# Editing a nanobody against a HIRAN domain-containing protein

The target is a HIRAN domain-containing protein from Alphaproteobacteria.

Target sequence: MLPQGPAPIKRRGLLAGLAGLAGGLIAPRATQAAAAPSAPILLLESQVAGTAYYDAGKLLKGLSPGQRLTLRRQPDNRHDGLAIEVLVPDAGKLGYVPRIHNQPLARLMDAGKVLHAEVLALTPQEWEKVRIQVWMAG

Starting nanobody, numbered sequentially along the chain: QVQLQESGGGLVQAGGSLRLSCAGSGRTLSDYALAWFRQAPGKEREFVSSISDSGKYIVYRDSVKGRFTIARDNAANAVYLQMNSLKPEDTAVYYCAAELPFTSDKYWGQGTQVTVSS

Structure prediction before any mutation:
């Protein structure tokens, strides 16, 4: 099961050592439930750059908000070694993460972090036809 | 800065053909996605065709599919639009555009007039 996109983060019990004070050595930590899954970390909301030049025109009819996309590093790009392609899995290329946004994402991916992307909105009458959100597991 | 210059427009009878050329200068076009747009009097500029930076992806507006062919020639630093079976509704100023696909900046030519008479 792929992780879901970002949702509002709820505060979990603090900790919040519940007496509220610095943890006393005598008060045992409350019985540990397994740590709650960390909330997703939203990294970027942006249009996909260059969609007019790739498969987006053919793929738009099959895309929906919330659909998962693949990010792929393109370190051999002659104009931007931080380039990141945006793909529909098993179908085609939509375009790129815009250059103005790509550096922290590229650094995370090159460090081995898995980044997730999904369609946020479709704007087929505009030049850039797809907006996405990018996030990682907490 | 890349600079673009269109040529090859003119007056042609319906059913005829024209070949538009767009020459790049200042920088090589080989890394750019390239496109043709057109603007008829009183209308907004509209997309006609594009070819990706690699040349692998080619897109046409539905109304020109089968009649128009885009091609790039990186050695000549140029992109072309072969227009066959021309119709009066193809009458417009045709613009060449270049874009690095991971940016939002486009570079435009000055335009070349195509007029198709009935």
């Amino acid at each position: 099961m792929l992780p879901q996109g970002p949702a509002p983060i709820k505060r979990r019990g603090l900790l919040a050592g519940l007496a509220g004070l610095a943890g006393g050595l005598i008060a045992p930590r409350a019985t540990q439930a397994a740590a709650a899954p960390s909330a997703p970390i939203l990294l970027l909301e942006s249009q996909v750059a260059g969609t007019a030049y790739y498969d987006a025109g053919k793929l738009l009819k099959g895309l929906s908000p919330g659909q998962r996309l693949t990010l792929r590093r393109q370190p051999d790009n002659r104009h931007d070694g931080l380039a990141i392609e945006v793909l529909v899995p098993d179908a085609g290329k939509l375009g790129y993460v815009p250059r103005i946004h790509n550096q922290p994402l590229a650094r995370l991916m090159d460090a081995g972090k898995v980044l997730h992307a999904e369609v946020l909105a479709l704007t087929p009458q505009e030049w850039e036809k797809v907006r996405i959100q990018v996030w990682m597991a907490g | 800065q890349v600079q673009l210059q269109e040529s090859g427009g003119g007056l042609v009878q319906a059913g005829g053909s024209l070949r538009l050329s767009c020459a790049g200068s200042g920088r090589t076009l080989s890394d750019y996605a390239l496109a043709w747009f057109r603007q008829a009097p009183g209308k907004e500029r509209e997309f006609v065709s594009s070819i990706s930076d690699s040349g692998k992806y080619i897109v046409y507006r539905d109304s020109v599919k089968g009649r128009f062919t885009i091609a790039r020639d990186n050695a000549a630093n140029a992109v072309y639009l072969q227009m066959n079976s021309l119709k009066p509704e193809d009458t417009a100023v045709y613009y060449c555009a270049a874009e690095l696909p991971f940016t939002s900046d486009k570079y435009w030519g000055q335009g070349t007039q195509v007029t198709v008479s009935s």

All structures and binding effects described here come from computer prediction, with no laboratory measurement behind them.

## Variant 1

With Ser52→Ile, Asp53→Ile, Tyr57→Leu and Thr103→Ala, the nanobody is predicted to bind more weakly than the starting design, which remains the reference. The three original CDR2 residues gather around target Tyr54, with Asp53 hydrogen-bonding to it, while Thr103 in CDR3 rests against target Arg99. Aliphatic replacements cannot make that side-chain hydrogen bond, but the variant cannot be placed reliably, so the cause is uncertain.

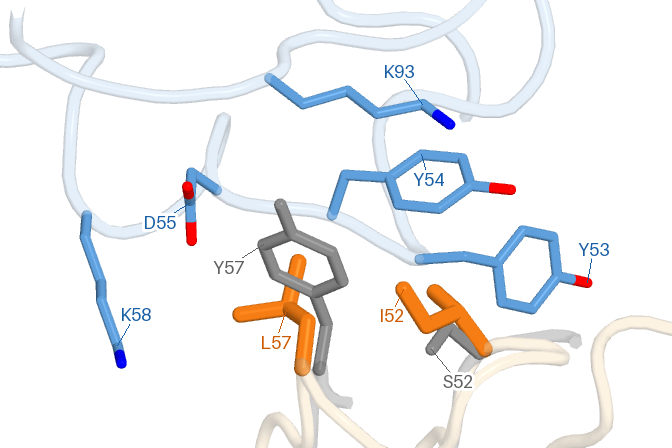
Tyr57→Leu and Ser52→Ile, overlaid on the reference pose near target Tyr53, Tyr54 and Asp55, with old side chains gray, new ones orange and target residues blue. The close-ups each come from a single predicted structure, whose polar contacts are dashed; only those that persist from model to model count as bonds in the text.

## Variant 2

Ser52→Gln and Pro101→Val together are predicted to weaken binding and are dropped. In the reference, Ser52 touches target Tyr54, and CDR3's Pro101 lies against target Tyr54 and Tyr96, making a main-chain hydrogen bond with target Gly50. Bulkier side chains may crowd this spot, though no dependable pose emerges to show it.

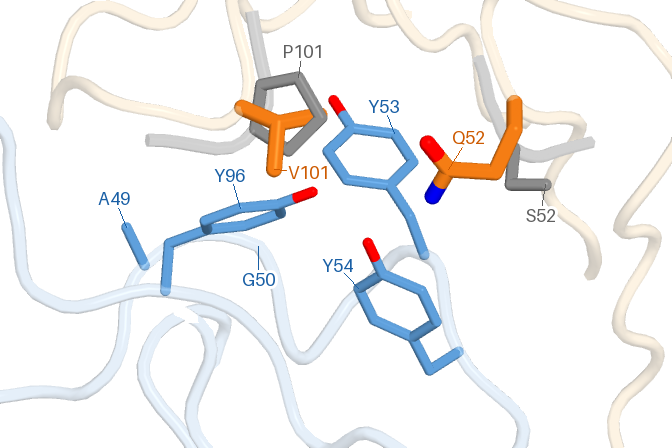
Pro101→Val and Ser52→Gln beside target Gly50, Tyr54 and Tyr96.

## Variant 3

The variant carrying Arg27→Lys, Asp53→Ala, Tyr57→Lys and Thr103→Ile is expected to be a weaker binder, so the reference stands. Arg27 only grazes target His79, and Thr103 meets target Arg99. The CDR2 edits again remove the hydrogen-bonding group and the ring that engage target Tyr54. That is a plausible cost, but the new pose is unresolved.

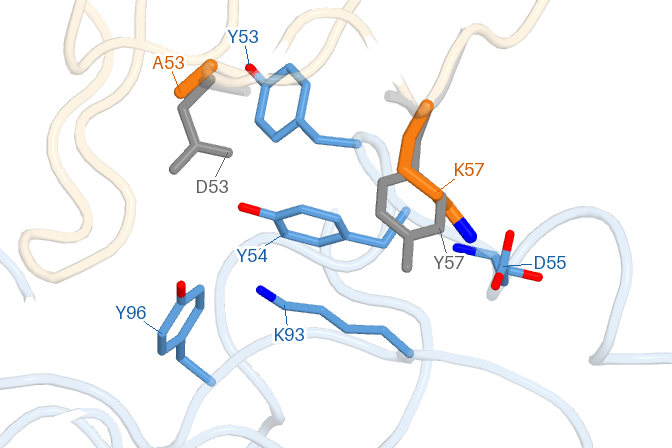
Tyr57→Lys and Asp53→Ala, overlaid on the reference pose near target Tyr53, Tyr54 and Asp55.

## Variant 4

Leu34→Phe with Ala35→Ile is inferior by the score and is set aside. Both original CDR1 residues just brush target Tyr53, and the variant has no reliable placement. Position 34 usually points into a nanobody's core, so a ring there might disturb the loop from beneath.

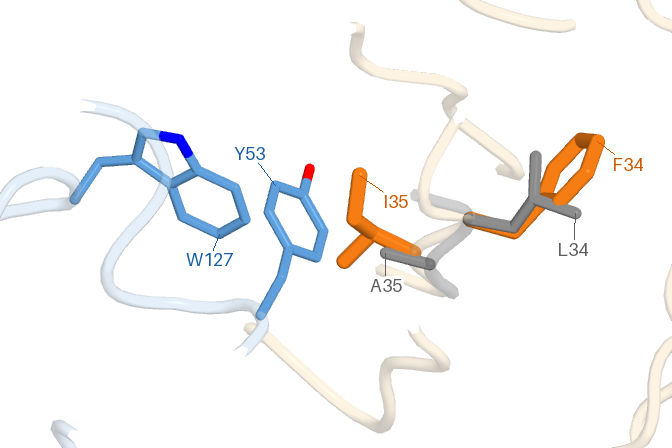
Ala35→Ile and Leu34→Phe, overlaid on the reference pose near target Tyr53 and Trp127.

## Variant 5

Combining Arg27→Leu, Glu99→Trp, Pro101→Ala and Thr103→Asp is predicted to weaken binding, and the starting design stays. The reference's Glu99 hydrogen-bonds to target Tyr53 and Trp127, despite sitting near the like charge of target Glu128. Tryptophan cannot accept hydrogen bonds as a carboxylate does. The contacts of Pro101 and Thr103 are also at stake, however, and with the pose undetermined no edit can be singled out.

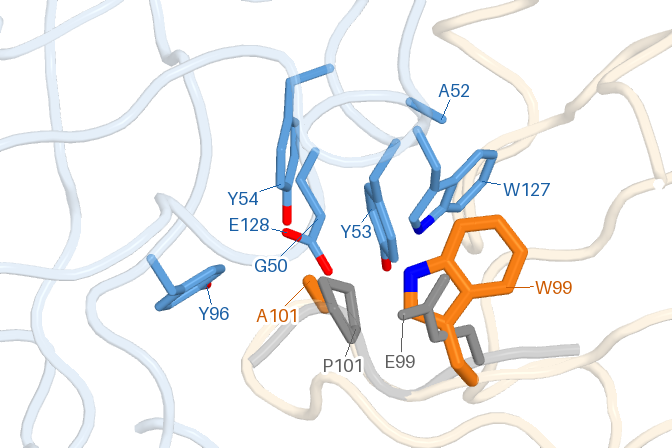
Pro101→Ala and Glu99→Trp among target Gly50, Tyr53, Tyr96, Trp127 and Glu128.

## Variant 6

Ala33→Gly and Leu100→Thr leave predicted binding about the same and are not carried forward. Ala33 sits against target Tyr53, whereas glycine only skims it and nearby target Ala52 and Trp127. Thr100 gives up leucine's contact with target His79. Neither original contact seems essential in this setting.

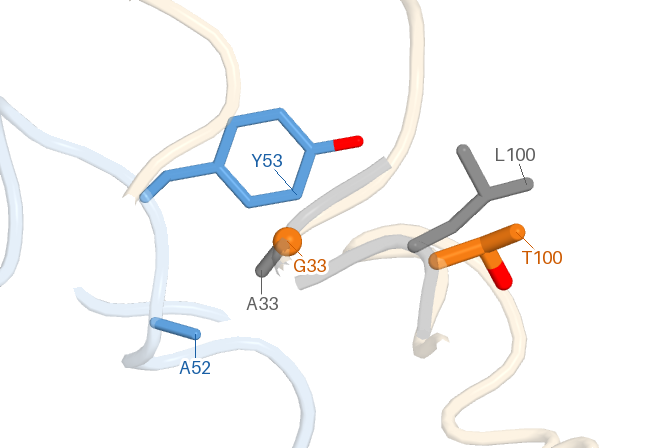
Ala33→Gly and Leu100→Thr near target Ala52 and Tyr53, with the earlier binder overlaid on the new pose.

## Variant 7

With Thr103→Trp alone, the nanobody is predicted to bind far more tightly, and this becomes the reference. Local contacts do not explain it: threonine rests on target Arg99, while tryptophan only brushes target Ala49 and Arg99. The gains lie elsewhere. Binder Ala33 now touches target Ala52 and makes a backbone hydrogen bond to target Tyr53, and framework Arg61 forms a salt bridge with target Glu126. The large ring may act by changing how the whole nanobody sits.

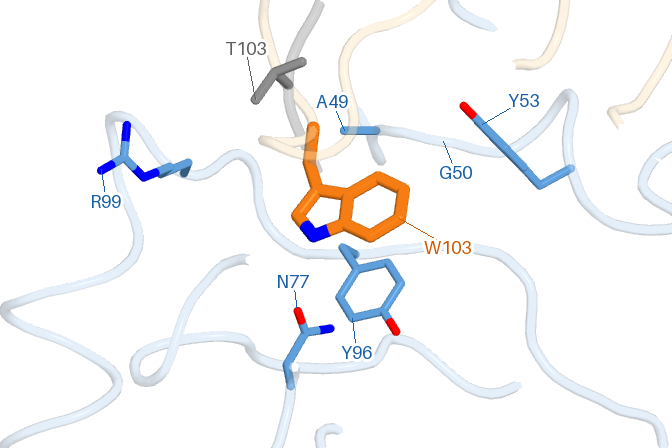
Thr103→Trp with target Ala49, Tyr96 and Arg99.

## Variant 8

Asp31→Leu with Lys106→Glu is expected to be a much weaker binder and is discarded. In the current reference, Asp31 makes only glancing contact with target Tyr53, while Lys106 in CDR3 lies along target Trp127. A glutamate there could be repelled by target Glu128, but the pose is too uncertain to confirm this or to clear Leu31.

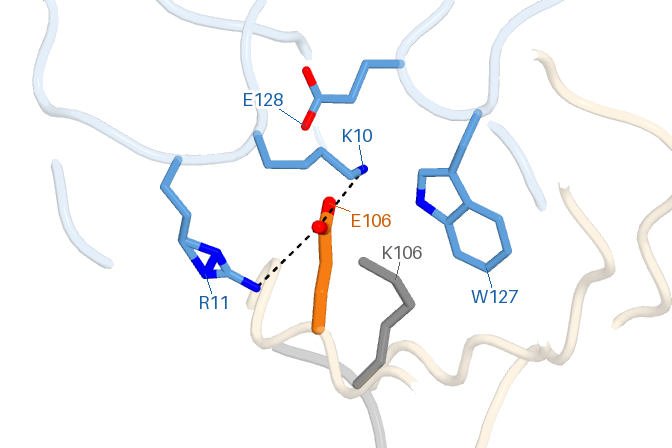
Lys106→Glu near target Trp127 and Glu128.

## Variant 9

On its own, Pro101→Ile is predicted to weaken binding sharply, leaving the reference unchanged. Pro101 has no persistent target contact in this reference, and the variant settles into no trustworthy pose, so contacts offer no explanation. A β-branched side chain may suit this bend of CDR3 poorly, which would also fit the valine in variant 2.

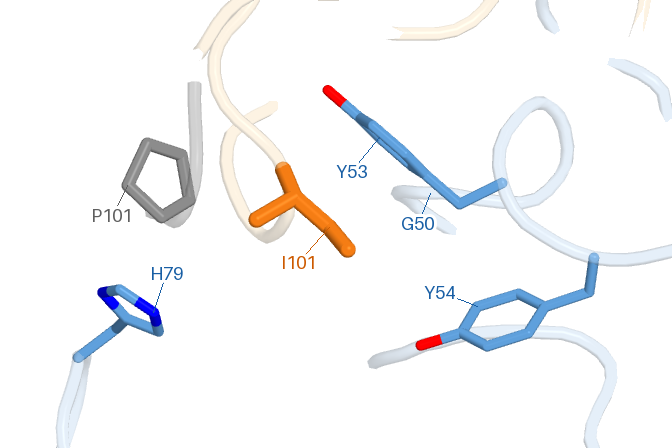
Pro101→Ile near target Gly50, Tyr53, Tyr54 and His79.

## Variant 10

Pro101→Glu and Phe102→Leu give a design predicted to bind more tightly, and both enter the reference. Where proline had no lasting contact, Glu101 lies among target Tyr53, Tyr54 and Tyr96. It hydrogen-bonds to Tyr54 and uses its backbone to bond with target Gly50 and Tyr53. Glutamate plausibly suits this tyrosine cluster because its methylenes can lie against rings while its tip accepts a hydrogen bond.

Phe102 leaned on target His79 and Arg99, whereas Leu102 nestles against target Asp80, Ala83 and Tyr96 and pairs backbones with Arg99. Binder Trp103 picks up target His79, and binder Ala33 loses target Ala52. The two edits share the credit.

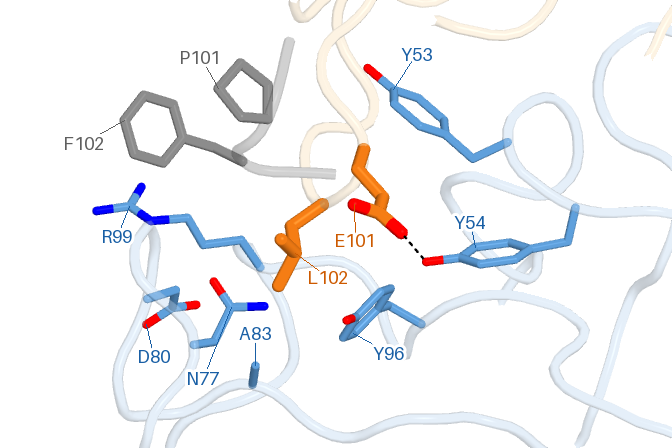
Phe102→Leu and Pro101→Glu among target Tyr53, Tyr54, Asp80, Ala83, Tyr96 and Arg99.

## Variant 11

Glu99→Met is far inferior by the score and is not kept. Methionine preserves the backbone hydrogen bond to target Tyr53 and still lies against target Trp127, but glutamate's hydrogen bond to Trp127 disappears. With the other contacts intact, this single edit suggests that the bond between carboxylate and indole matters greatly.

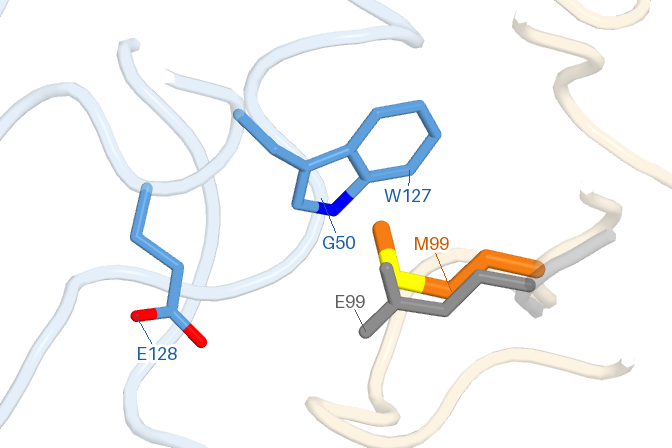
Glu99→Met beside target Gly50, Trp127 and Glu128.

## Variant 12

Together, Ala33→Gln, Asp53→Asn, Glu101→Arg and Leu102→Tyr are predicted to weaken binding greatly, and the reference holds. Binder Ala33, Asp53 and Glu101 all touch target Tyr53, while Leu102 fits beside target Ala83 and Tyr96. The edits add bulk to these close contacts and reverse the charge at 101. Either could hurt, but there is no credible pose from which to judge.

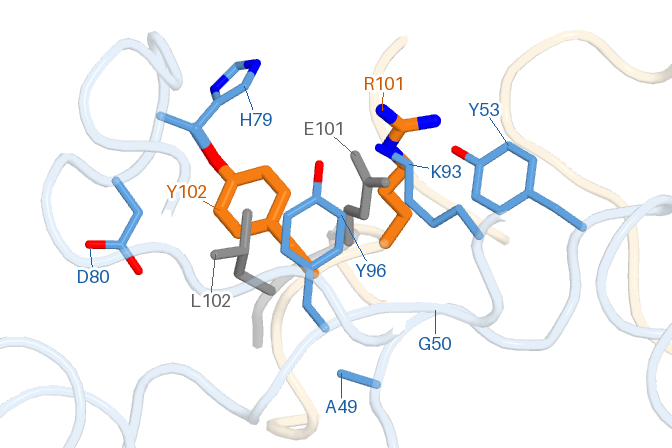
Glu101→Arg and Leu102→Tyr near target Gly50, Tyr53, Asp80 and Tyr96.

## Variant 13

Ala35→Ile, this time alone, is expected to give a weaker binder and is dropped. Both side chains touch target Trp127, but with isoleucine, binder Ser52 loses its contact with target Tyr53. The extra bulk may nudge the partners out of register, and could have contributed in variant 4 too.

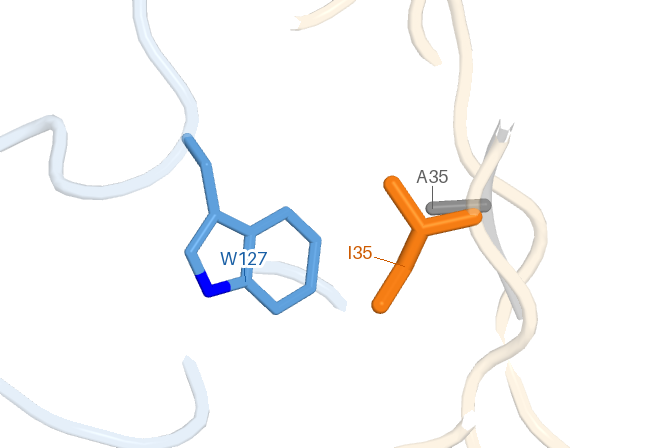
Ala35→Ile beside target Trp127.

## Variant 14

With Glu99→Met and Trp103→Ser, the nanobody is predicted to bind much more weakly, so this pair is not adopted. Met99 again lacks the hydrogen bond to target Trp127. Ser103 gives up tryptophan's contacts with target His79 and Arg99 and merely grazes target Ala49. Since Met99 alone causes a large predicted loss, this says little about the serine.

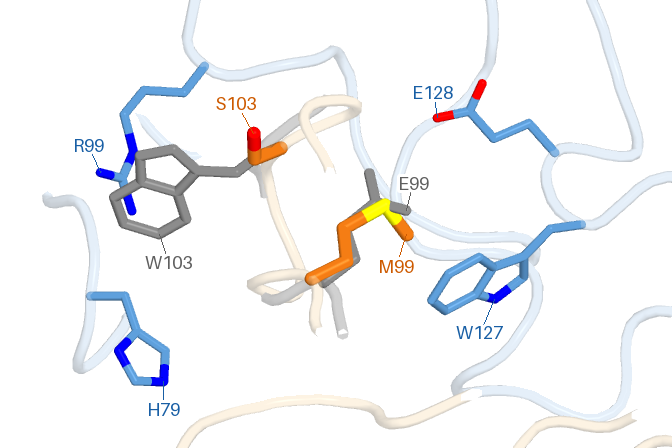
Glu99→Met and Trp103→Ser with target His79, Arg99, Trp127 and Glu128.

## Variant 15

Leu100→Gly makes essentially no difference to predicted binding, and the reference is retained. Both residues only skim target Tyr53. The loop does rearrange: binder Trp103 moves from target His79 and Arg99 to target Gln47, Val48 and Ala49, and binder Lys106 leaves target Trp127. These changes apparently balance out.

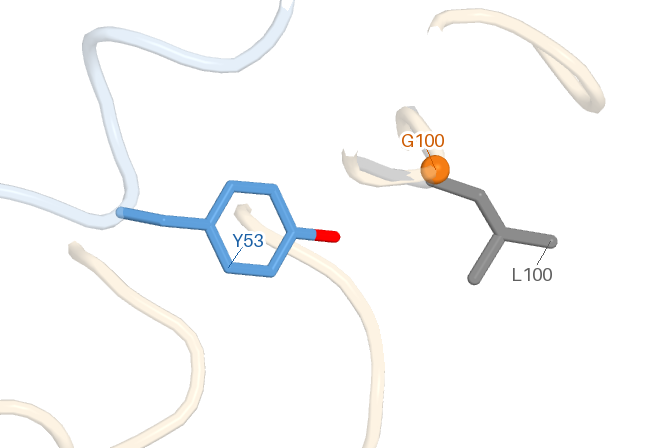
Leu100→Gly near target Tyr53.

## Variant 16

The combination of Ser52→Gly, Leu100→Gly, Trp103→Ser and Ser104→Ile is predicted to strengthen binding and becomes the reference. Gly52 gives up serine's contact with target Tyr53, and Ser103 gives up tryptophan's with target His79 and Arg99. Like Gly100, both touch the target only lightly.

The added contact comes at 104. Serine hardly reached target Gln47 and Ile100, whereas isoleucine settles against them and against target Ala49 and Pro98. A hydrophobic side chain suits this largely nonpolar patch, and smaller neighbours may help it get there, although no variant isolates Ile104.

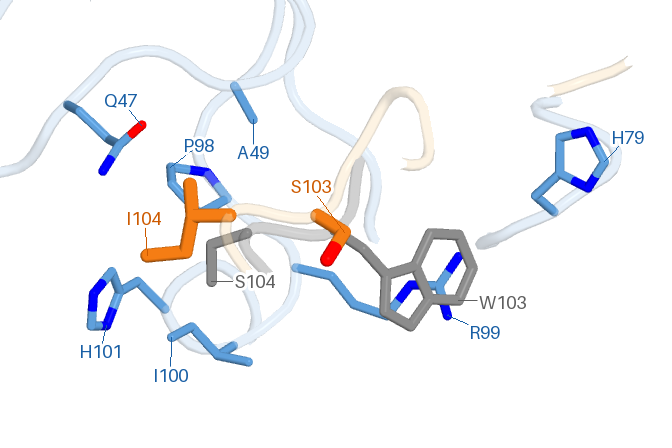
Ser104→Ile and Trp103→Ser with target Gln47, Ala49, Pro98, Arg99 and Ile100.

## Variant 17

Asp31→Glu, Ser50→Asp, Tyr57→Ile and Glu101→Tyr yield what is expected to be a weaker binder, and none is kept. Glu31 loses aspartate's salt bridge with target Arg78, and Ile57 loses tyrosine's contact with target Tyr53. Tyr101 keeps the backbone bonds but abandons target Tyr54, hydrogen-bonding to target Asn77 and His79 instead. Binder Arg61 also loses its bond to the backbone of target Gln125. Asp50 gains a salt bridge with target Lys129, but the new interactions apparently do not repay the losses.

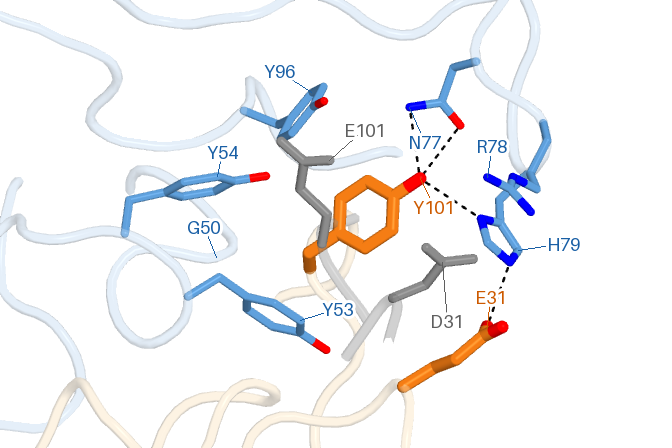
Glu101→Tyr and Asp31→Glu among target Tyr53, Tyr54, Asn77, Arg78 and His79.

## The final design

Variant 16 is the best overall, with a confidently modelled interface and far tighter predicted binding than the start. It differs from the starting nanobody by Ser52→Gly, Leu100→Gly, Pro101→Glu, Phe102→Leu, Thr103→Ser and Ser104→Ile.

Final sequence: QVQLQESGGGLVQAGGSLRLSCAGSGRTLSDYALAWFRQAPGKEREFVSSIGDSGKYIVYRDSVKGRFTIARDNAANAVYLQMNSLKPEDTAVYYCAAEGELSIDKYWGQGTQVTVSS

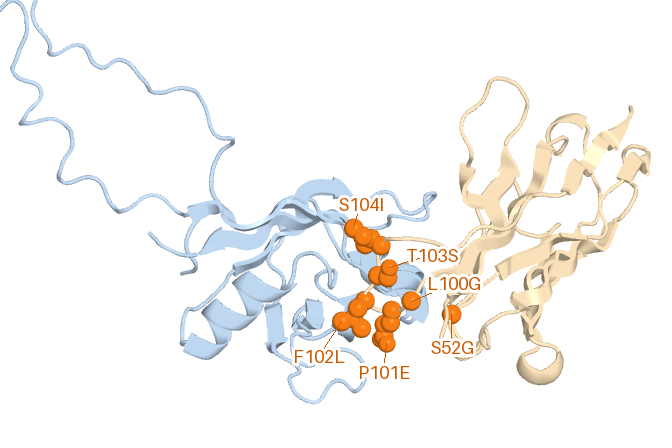
The final complex, with the target pale blue, the nanobody pale orange and side chains that differ from the start as orange spheres.

## What this target wants from a binder

The predictions favor a binder that grips two aromatic sites. At target Tyr53, Tyr54 and Tyr96, they favor Glu101, which combines close contact with hydrogen bonding, supported by Ala33, Asp53 and Tyr57. At target Trp127, they favor a hydrogen-bond acceptor at 99, best supplied here by glutamate, and a small residue at 35. Binder Phe37, Phe47, Ser50 and Lys106 complete that site.

Medium-sized aliphatic residues suit the neighbouring surfaces, with Leu102 against target Ala83 and Tyr96, and Ile104 against target Ala49, Pro98 and Ile100. At the edges, binder Asp31 and Arg61 form salt bridges with target Arg78 and Glu126, and binder Asp62 hydrogen-bonds to target Gln125. Binder positions 52, 100 and 103 can be small in this final arrangement, even though tryptophan at 103 gives a large predicted gain in the starting loop.

The clearest things to avoid, each tested alone, are methionine at 99 and isoleucine at 35 or 101. The predictions also lean against removing Tyr57's ring or placing an acid at 106, though that evidence comes only from combined edits.